Biochemist: The target is the bacterial molecular chaperone Tir: MKTGQDIEGYLIKMGVSYDELGADTWMIRDYEEHVENLVVTLNDPVVLFSVKLADIPDGCDRLRLYEELLRLNAAEMVHGAYGLEGNSIVATDTLQAENLDFNEFQASVDALNLSITTHYRRLAPFLSRGPKAKA

The starting nanobody, numbered sequentially along its chain, is: QVQLQESGGGLVQPGGSLRLSCAASGDIFSFFLTGWYRQSPGKQRELVATINRNGKTSHVYSVKGRFTISRENAKNAWYLQMNSLKPEDTGVYYCHAFSISRGESWGQGTQVTVSS

Predicted starting complex, target first:
């Protein structure tokens, strides 16, 4: 079984800056790219990863946005999924804590970063306020 | 912006009890973490206790067994029951909330003084 000390050990080995938030929750700050606040939670028997992709602006076509997110979940996510938290799009991934090792832990963090970077451009038209369609 | 307001601080004798409350101006379900920090004179603000929206808690060693955090999502509030208070517990206590979508929110603080 993994403990909070095991998870913190992985964070130290990655060499990332992080905050300990309590209740087996850590926040990775300023990971190399534009992933600023990646949250890791040990909730036995799983480790949860969560990161914000974007806030949903007023005036965007939410129906089209949500459909695109669902299509990405079905077709372009090897692990994890996009979802909503409040008025934000988040990406999450879940690993079994039993027999989790550092390579798997690091791979999940890296995969979420890559997914957000790749899909943010794909989602950008849906995150814009209504297009200049007044013509 | 959710605003946080502490209450329940005051002056108490060593061995006594206080119950702090944090009331939020809006829905707190989206805050994954809620908690309490304290700042003693001349020291840095330190974490005291945390509770997530699923009820998982943690307490720092110096208060474990004496302090109990609890959370009522339906009432948009969380609490810190402080028993067996010691002079070293004296300080300003701040409620704190965090979520990935909203970031951090802090209260203004409530004074707790433990002295004869």
């Amino acid at each position: 079984m993994k403990t909070g000390q095991d998870i913190e050990g992985y964070l130290i080995k990655m060499g990332v800056s992080y905050d300990e938030l309590g209740a087996d929750t850590w926040m990775i700050r300023d990971y190399e790219e534009h992933v600023e606040n990646l949250v890791v939670t040990l909730n036995d028997p799983v480790v949860l990863f969560s990161v914000k992709l974007a806030d949903i602006p007023d005036g965007c076509d939410r129906l089209r946005l949500y459909e695109e997110l669902l299509r990405l979940n079905a077709a372009e996510m090897v692990h994890g999924a996009y979802g909503l938290e409040g008025n934000s799009i988040v990406a999450t991934d879940t690993l079994q804590a039993e027999n989790l090792d550092f390579n798997e832990f690091q791979a999940s963090v890296d995969a979420l970063n890559l997914s957000i970077t790749t899909h943010y451009r794909r989602l950008a038209p849906f995150l814009s306020r209504g297009p200049k369609a007044k013509a | 912006q959710v605003q946080l307001q502490e209450s329940g601080g005051g002056l108490v004798q060593p061995g006594g009890s206080l119950r702090l409350s944090c009331a939020a101006s809006g829905d707190i379900f989206s805050f994954f973490l809620t908690g309490w920090y304290r700042q003693s004179p001349g020291k840095q603000r330190e974490l005291v206790a945390t509770i997530n929206r699923n009820g998982k808690t943690s307490h720092v060693y110096s208060v474990k067994g004496r302090f109990t955090i609890s959370r009522e999502n339906a009432k948009n509030a969380w609490y810190l029951q402080m028993n067996s208070l010691k002079p070293e517990d004296t300080g300003v206590y701040y409620c704190h909330a965090f979520s990935i979508s909203r970031g951090e929110s802090w209260g203004q603080g409530t004074q707790v003084t433990v002295s004869s």

Structural biologist: All structures and outcomes here are computed, not measured, with each design judged at its predicted interface.

Biochemist: What do the binder mutations Leu33→Ala in CDR1 and Lys56→Asn in CDR2 do in the first trial?

Structural biologist: Predicted binding is weaker. In the parent sequence, Leu33 rests against target Leu21 and Thr25, while Lys56 forms a salt bridge with target Asp24 and a hydrogen bond to the Leu42 backbone. The variant has no reliable pose. Losing either hydrophobic bulk or positive charge could be responsible.

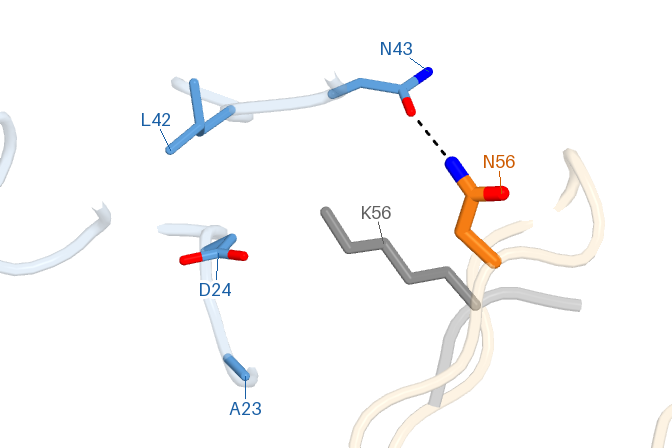
Lys56→Asn, with the old side chain gray, the new one orange, and target Ala23, Asp24, Leu42 and Asn43 blue. Each close-up shows one of several predicted models, with close polar atoms joined by dashes; the discussion ignores those that don't recur across predictions.

Biochemist: What about Thr50→Tyr with Lys56→Met, both in CDR2?

Structural biologist: They reduce predicted binding, and the model cannot place the binder with confidence. Thr50 lies against target Gly22, where a ring may not fit, and methionine cannot replace lysine's salt bridge. The two effects cannot be separated.

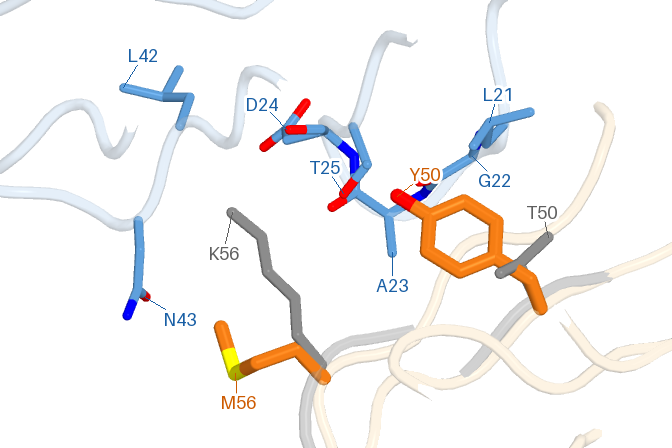
Thr50→Tyr and Lys56→Met laid onto the parent's pose, near target Gly22, Asp24 and Leu42.

Biochemist: And Asn54→Gly alone, in CDR2?

Structural biologist: Predicted binding is weaker, with no dependable pose. Asn54 has no consistent target partner in this parent sequence, so the contacts don't explain the result.

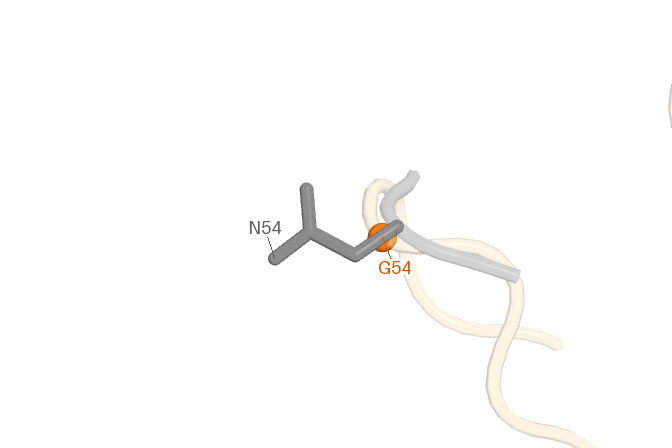
Asn54→Gly laid onto the parent's pose, with no target residue close enough to draw.

Biochemist: How do Phe32→Trp and Leu33→Asn fare in CDR1?

Structural biologist: Predicted binding is reduced. Phe32 originally touches target Thr25 and Thr41, and Leu33 meets Leu21 and Thr25, but the variant's placement is uncertain. Tryptophan may be too large, or asparagine too polar for the target's leucine.

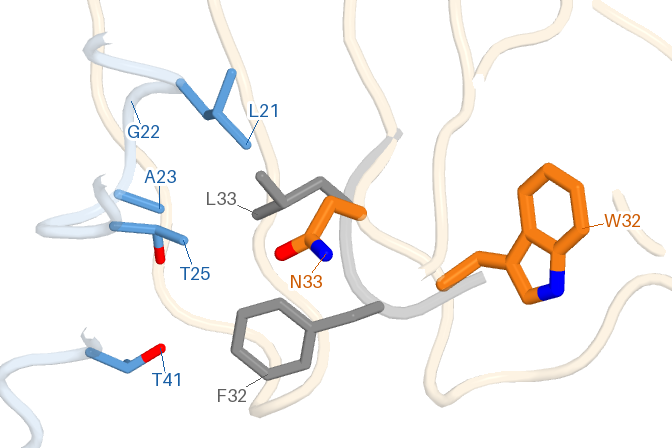
Phe32→Trp and Leu33→Asn laid onto the parent's pose, near target Leu21, Thr25 and Thr41.

Biochemist: What happens with Thr50→Gln plus Ser101→Tyr in CDR3?

Structural biologist: The pair weakens predicted binding, so the starting sequence remains the parent. Two small residues, Thr50 against target Gly22 and Ser101 against target Glu85, both become larger. Crowding is plausible, though there is no trustworthy pose to show it.

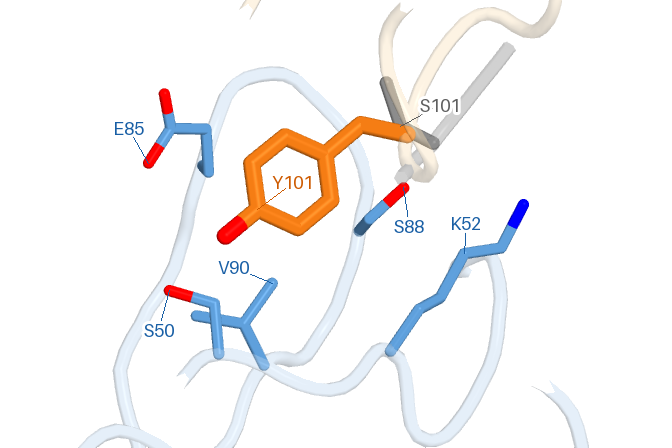
Ser101→Tyr with target Ser50, Lys52, Glu85, Ser88 and Val90.

Biochemist: And Arg53→Lys in CDR2 with Phe98→Tyr in CDR3?

Structural biologist: Predicted binding is much stronger, and both mutations enter the parent sequence. Arg53 only grazes target Glu85, and Lys53 has no stable contact. Phe98 sits on the target's hydrophobic strand residues Leu21, Met27 and Val39. Tyrosine keeps the ring, adds a hydroxyl, and stays on Leu21 and Met27.

Elsewhere, binder Phe32 trades target Thr41 for Val39, Ser30 reaches target Glu85, and Asn54 hydrogen-bonds to target Asn43, while Thr50 leaves target Gly22. The loops may be settling into a better fit, but this trial alone cannot credit either mutation.

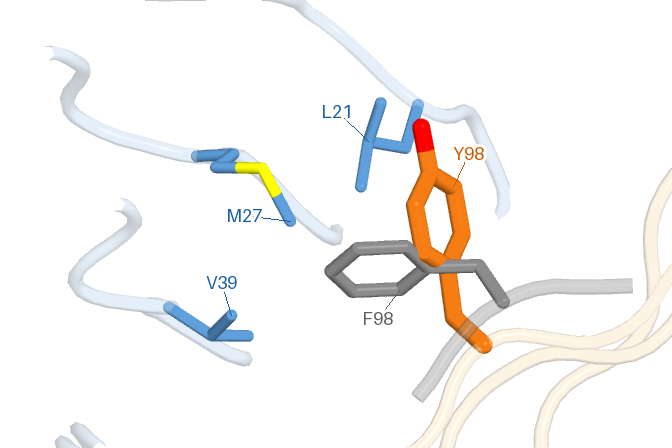
Phe98→Tyr with target Leu21, Met27 and Val39.

Biochemist: What does Asn52→Asp do in CDR2?

Structural biologist: It sharply reduces predicted binding. Asn52 brushes target Ala23 and Thr41, whereas aspartate holds no steady contact. Binder Phe32 loses target Thr25 and Val39, and Ser30 loses Glu85, although Tyr98 picks up Val39. Since the side chain's shape hardly changes, the new negative charge is the likely cause.

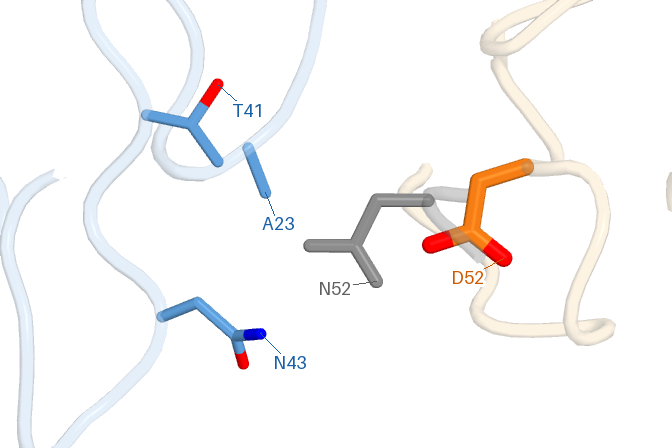
Asn52→Asp with target Ala23, Thr41 and Asn43.

Biochemist: How about Ser58→Phe, also in CDR2?

Structural biologist: Predicted binding is far weaker. Either residue touches target Gly22, but other contacts shift. Binder Ser30 loses target Glu85, Asn54 loses its bond to Asn43, and Phe32 moves from Val39 to Thr41. Binder Tyr98 gains Val39 and Glu104 gains a salt bridge to target Arg29, without making up the difference. The bulky ring may push the binder into a poorer position.

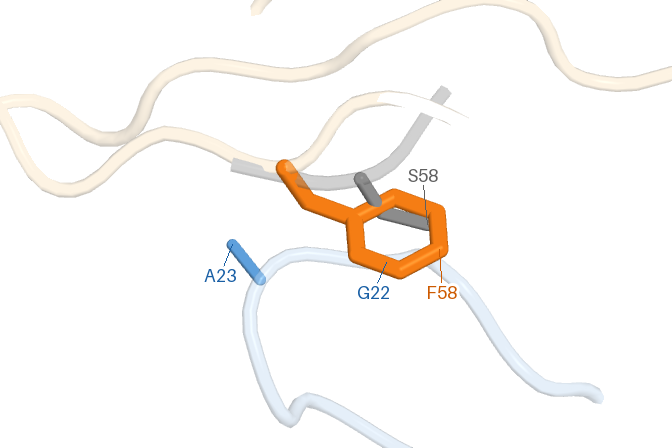
Ser58→Phe with target Gly22 and Ala23.

Biochemist: And Ser30→Ile in CDR1?

Structural biologist: Predicted binding improves, and Ile30 is carried forward. Both residues lie against target Glu85. Isoleucine may cover more of the glutamate's nonpolar stem, since even a charged side chain offers carbon to pack against.

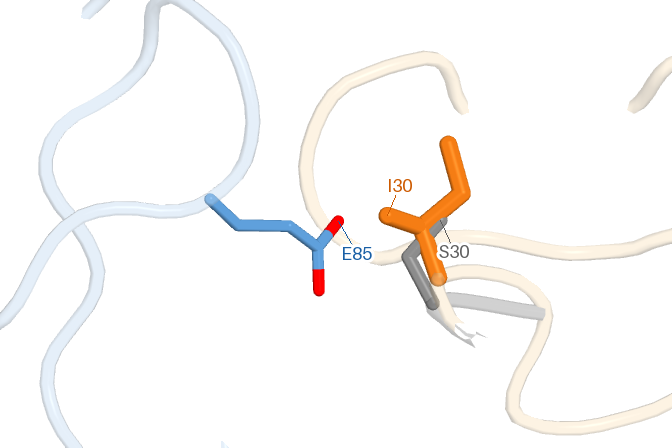
Ser30→Ile with target Glu85.

Biochemist: What comes of the reversal Lys53→Arg?

Structural biologist: Predicted binding is essentially unchanged, so Lys53 stays. Neither residue engages the target consistently. This suggests that Phe98→Tyr supplies most of the gain from the earlier pair.

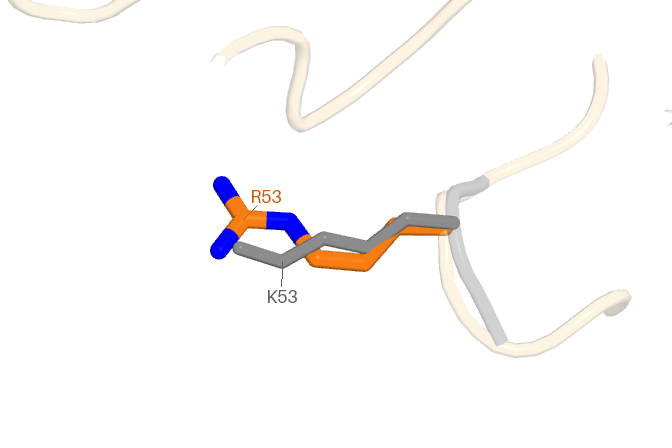
Lys53→Arg, with no target residue close enough to draw.

Biochemist: What does Asn54→Gly do in the current parent sequence?

Structural biologist: Here predicted binding is stronger, and Gly54 is kept. Asn54 rests on target Asn43, which glycine scarcely reaches, but binder Asn52 gains a hydrogen bond to the target's Ala23 backbone. Glycine's flexibility may let the loop adjust. The same mutation hurts the starting design, so its benefit apparently depends on the intervening changes.

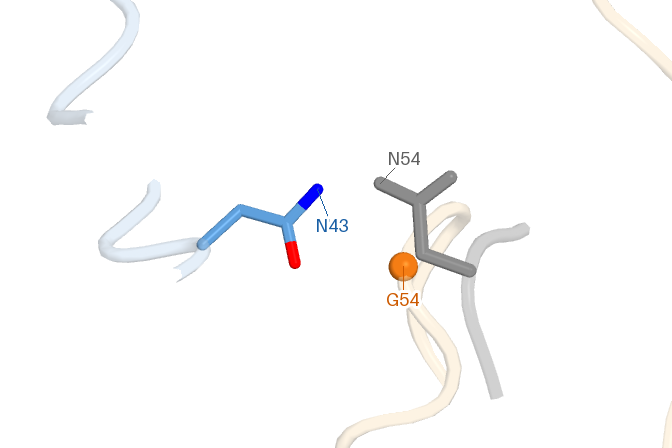
Asn54→Gly with target Asn43.

Biochemist: And Asn52→Leu together with Lys56→Arg?

Structural biologist: Predicted binding is greatly reduced. Leu52 touches target Ala23, but its side chain cannot make asparagine's hydrogen bond. Arg56 bonds to the target backbone at Ala23 and Leu42 and, despite keeping the charge, lacks the Asp24 salt bridge. Binder Phe32 also loses Thr25 and Val39, and Ser58 loses Gly22, while Tyr98 gains Val39. Either mutation could drive the decline.

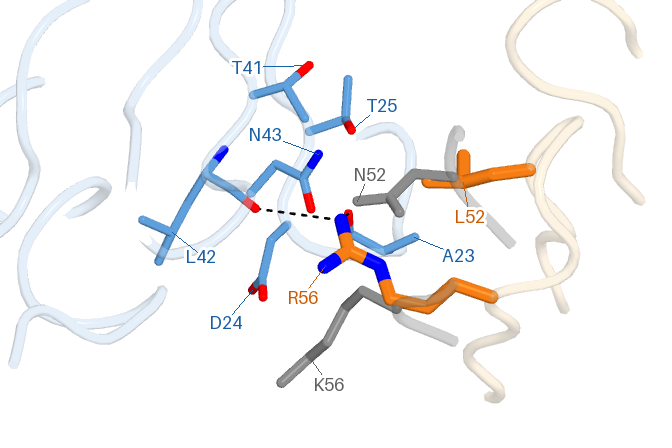
Asn52→Leu and Lys56→Arg with target Ala23, Asp24 and Leu42.

Biochemist: What about Leu33→Phe with Ser101→Asp?

Structural biologist: That variant has much weaker predicted binding and no credible pose. In the parent sequence, Ser101 hydrogen-bonds to target Glu85 through its side chain, and to Lys52 and Glu85 through its backbone. Aspartate could repel that glutamate, while phenylalanine could crowd target Leu21 and Thr25.

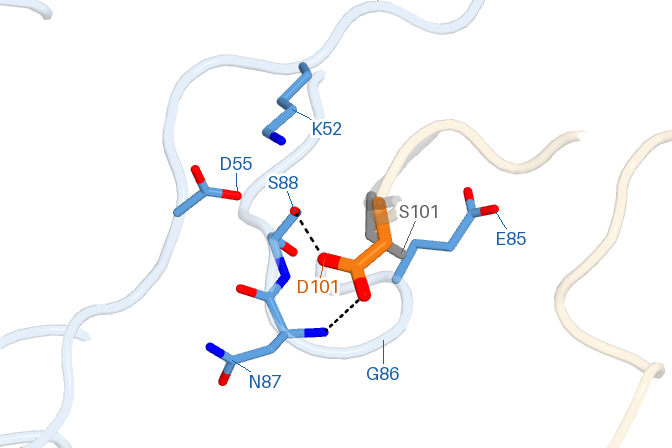
Ser101→Asp with target Lys52, Asp55, Glu85 and Ser88.

Biochemist: How does Ile100→Val fare in CDR3?

Structural biologist: Predicted binding stays about the same, and Ile100 is retained. Valine keeps the packing against target Val39, Ser50, Val51, Lys52 and Val90, plus the backbone hydrogen bond to Glu85. Isoleucine's extra carbon seems dispensable.

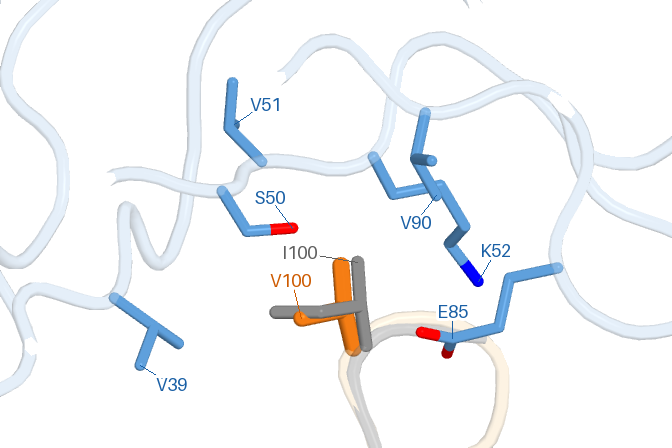
Ile100→Val with target Val39, Ser50, Val51, Lys52, Glu85 and Val90.

Biochemist: And Ser58→Lys?

Structural biologist: There is no clear change in predicted binding, so Ser58 stays. Serine contacts target Gly22 and Ala23, and lysine only Gly22. Unlike phenylalanine's rigid ring, its flexible chain can presumably bend out of the way.

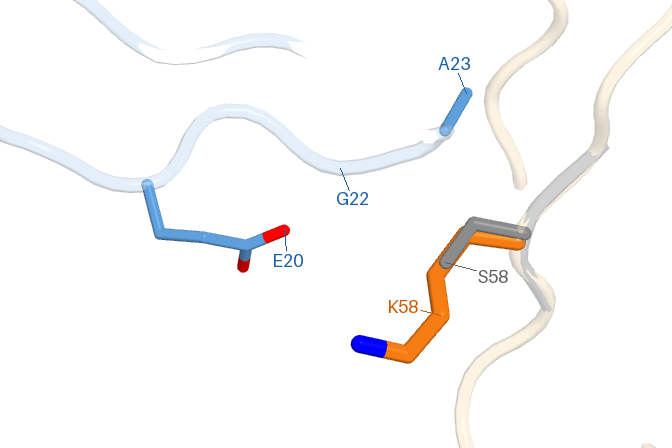
Ser58→Lys with target Glu20, Gly22 and Ala23.

Biochemist: What do Thr50→Val and Ser58→Gly do together?

Structural biologist: They weaken predicted binding. Val50 sits against target Gly22 and Ala23, which threonine only skims. However, Gly58 gives up most of serine's contact with those residues, and binder Lys56 loses Ala23. Removing either the serine side chain or the threonine hydroxyl might outweigh the new packing.

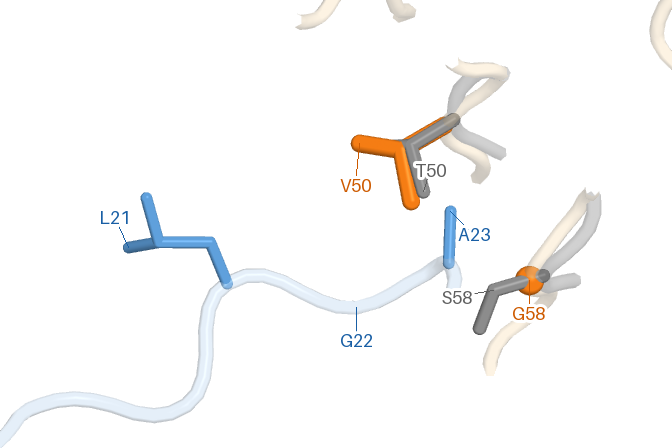
Thr50→Val and Ser58→Gly with target Leu21, Gly22 and Ala23.

Biochemist: And Leu33→Phe by itself?

Structural biologist: Predicted binding is far weaker, and the binder finds no convincing pose. Leucine's place against target Leu21 and Thr25 probably cannot take an aromatic ring. This mutation is damaging enough alone that the effect of Ser101→Asp remains unknown.

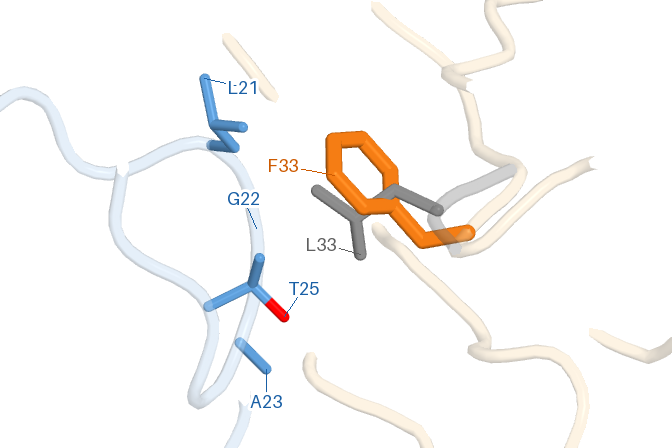
Leu33→Phe with target Leu21, Gly22, Ala23 and Thr25.

Biochemist: Which design comes out best overall?

Structural biologist: The one carrying Ser30→Ile, Arg53→Lys, Asn54→Gly and Phe98→Tyr. Its predicted binding is much stronger than the starting design's, and its interface is confidently modelled. Its sequence is: QVQLQESGGGLVQPGGSLRLSCAASGDIFIFFLTGWYRQSPGKQRELVATINKGGKTSHVYSVKGRFTISRENAKNAWYLQMNSLKPEDTGVYYCHAYSISRGESWGQGTQVTVSS

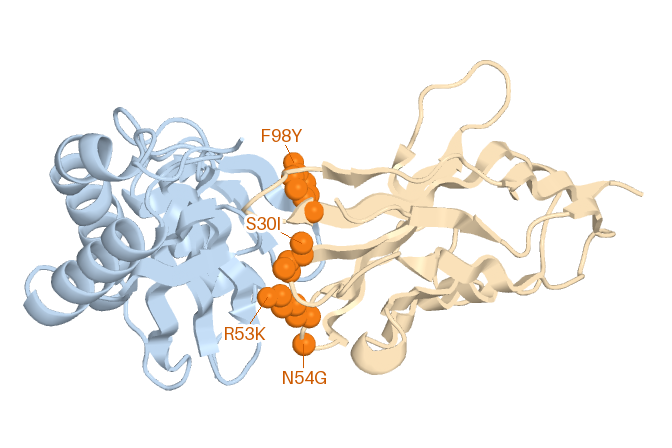
The final complex, with the target pale blue, the binder pale orange and side chains that differ from the start as orange spheres.

Biochemist: So what does this target want from a binder?

Structural biologist: The predictions favor hydrophobic packing across the target's strands: binder Tyr98 on Leu21 and Met27, Phe32 on Thr25 and Val39, Leu33 on Leu21 and Thr25, and isoleucine or valine at position 100 among Val39, Val51 and Val90.

Around that patch, they favor binder Lys56 pairing with target Asp24, a neutral Asn52 bonding to the Ala23 backbone, Ser101 bonding to Lys52 and Glu85, and Ile30 against Glu85. Glycine at binder position 54 helps only in the later background. Position 53 accepts lysine or arginine, and position 58 serine or lysine.

They disfavor phenylalanine at binder positions 33 and 58, and aspartate at 52. Every replacement of binder Thr50, Lys56 or Ser101 also fares worse, though always alongside another mutation. Several large drops in predicted binding share the loss of binder Phe32's contact with target Val39, so that contact looks worth protecting.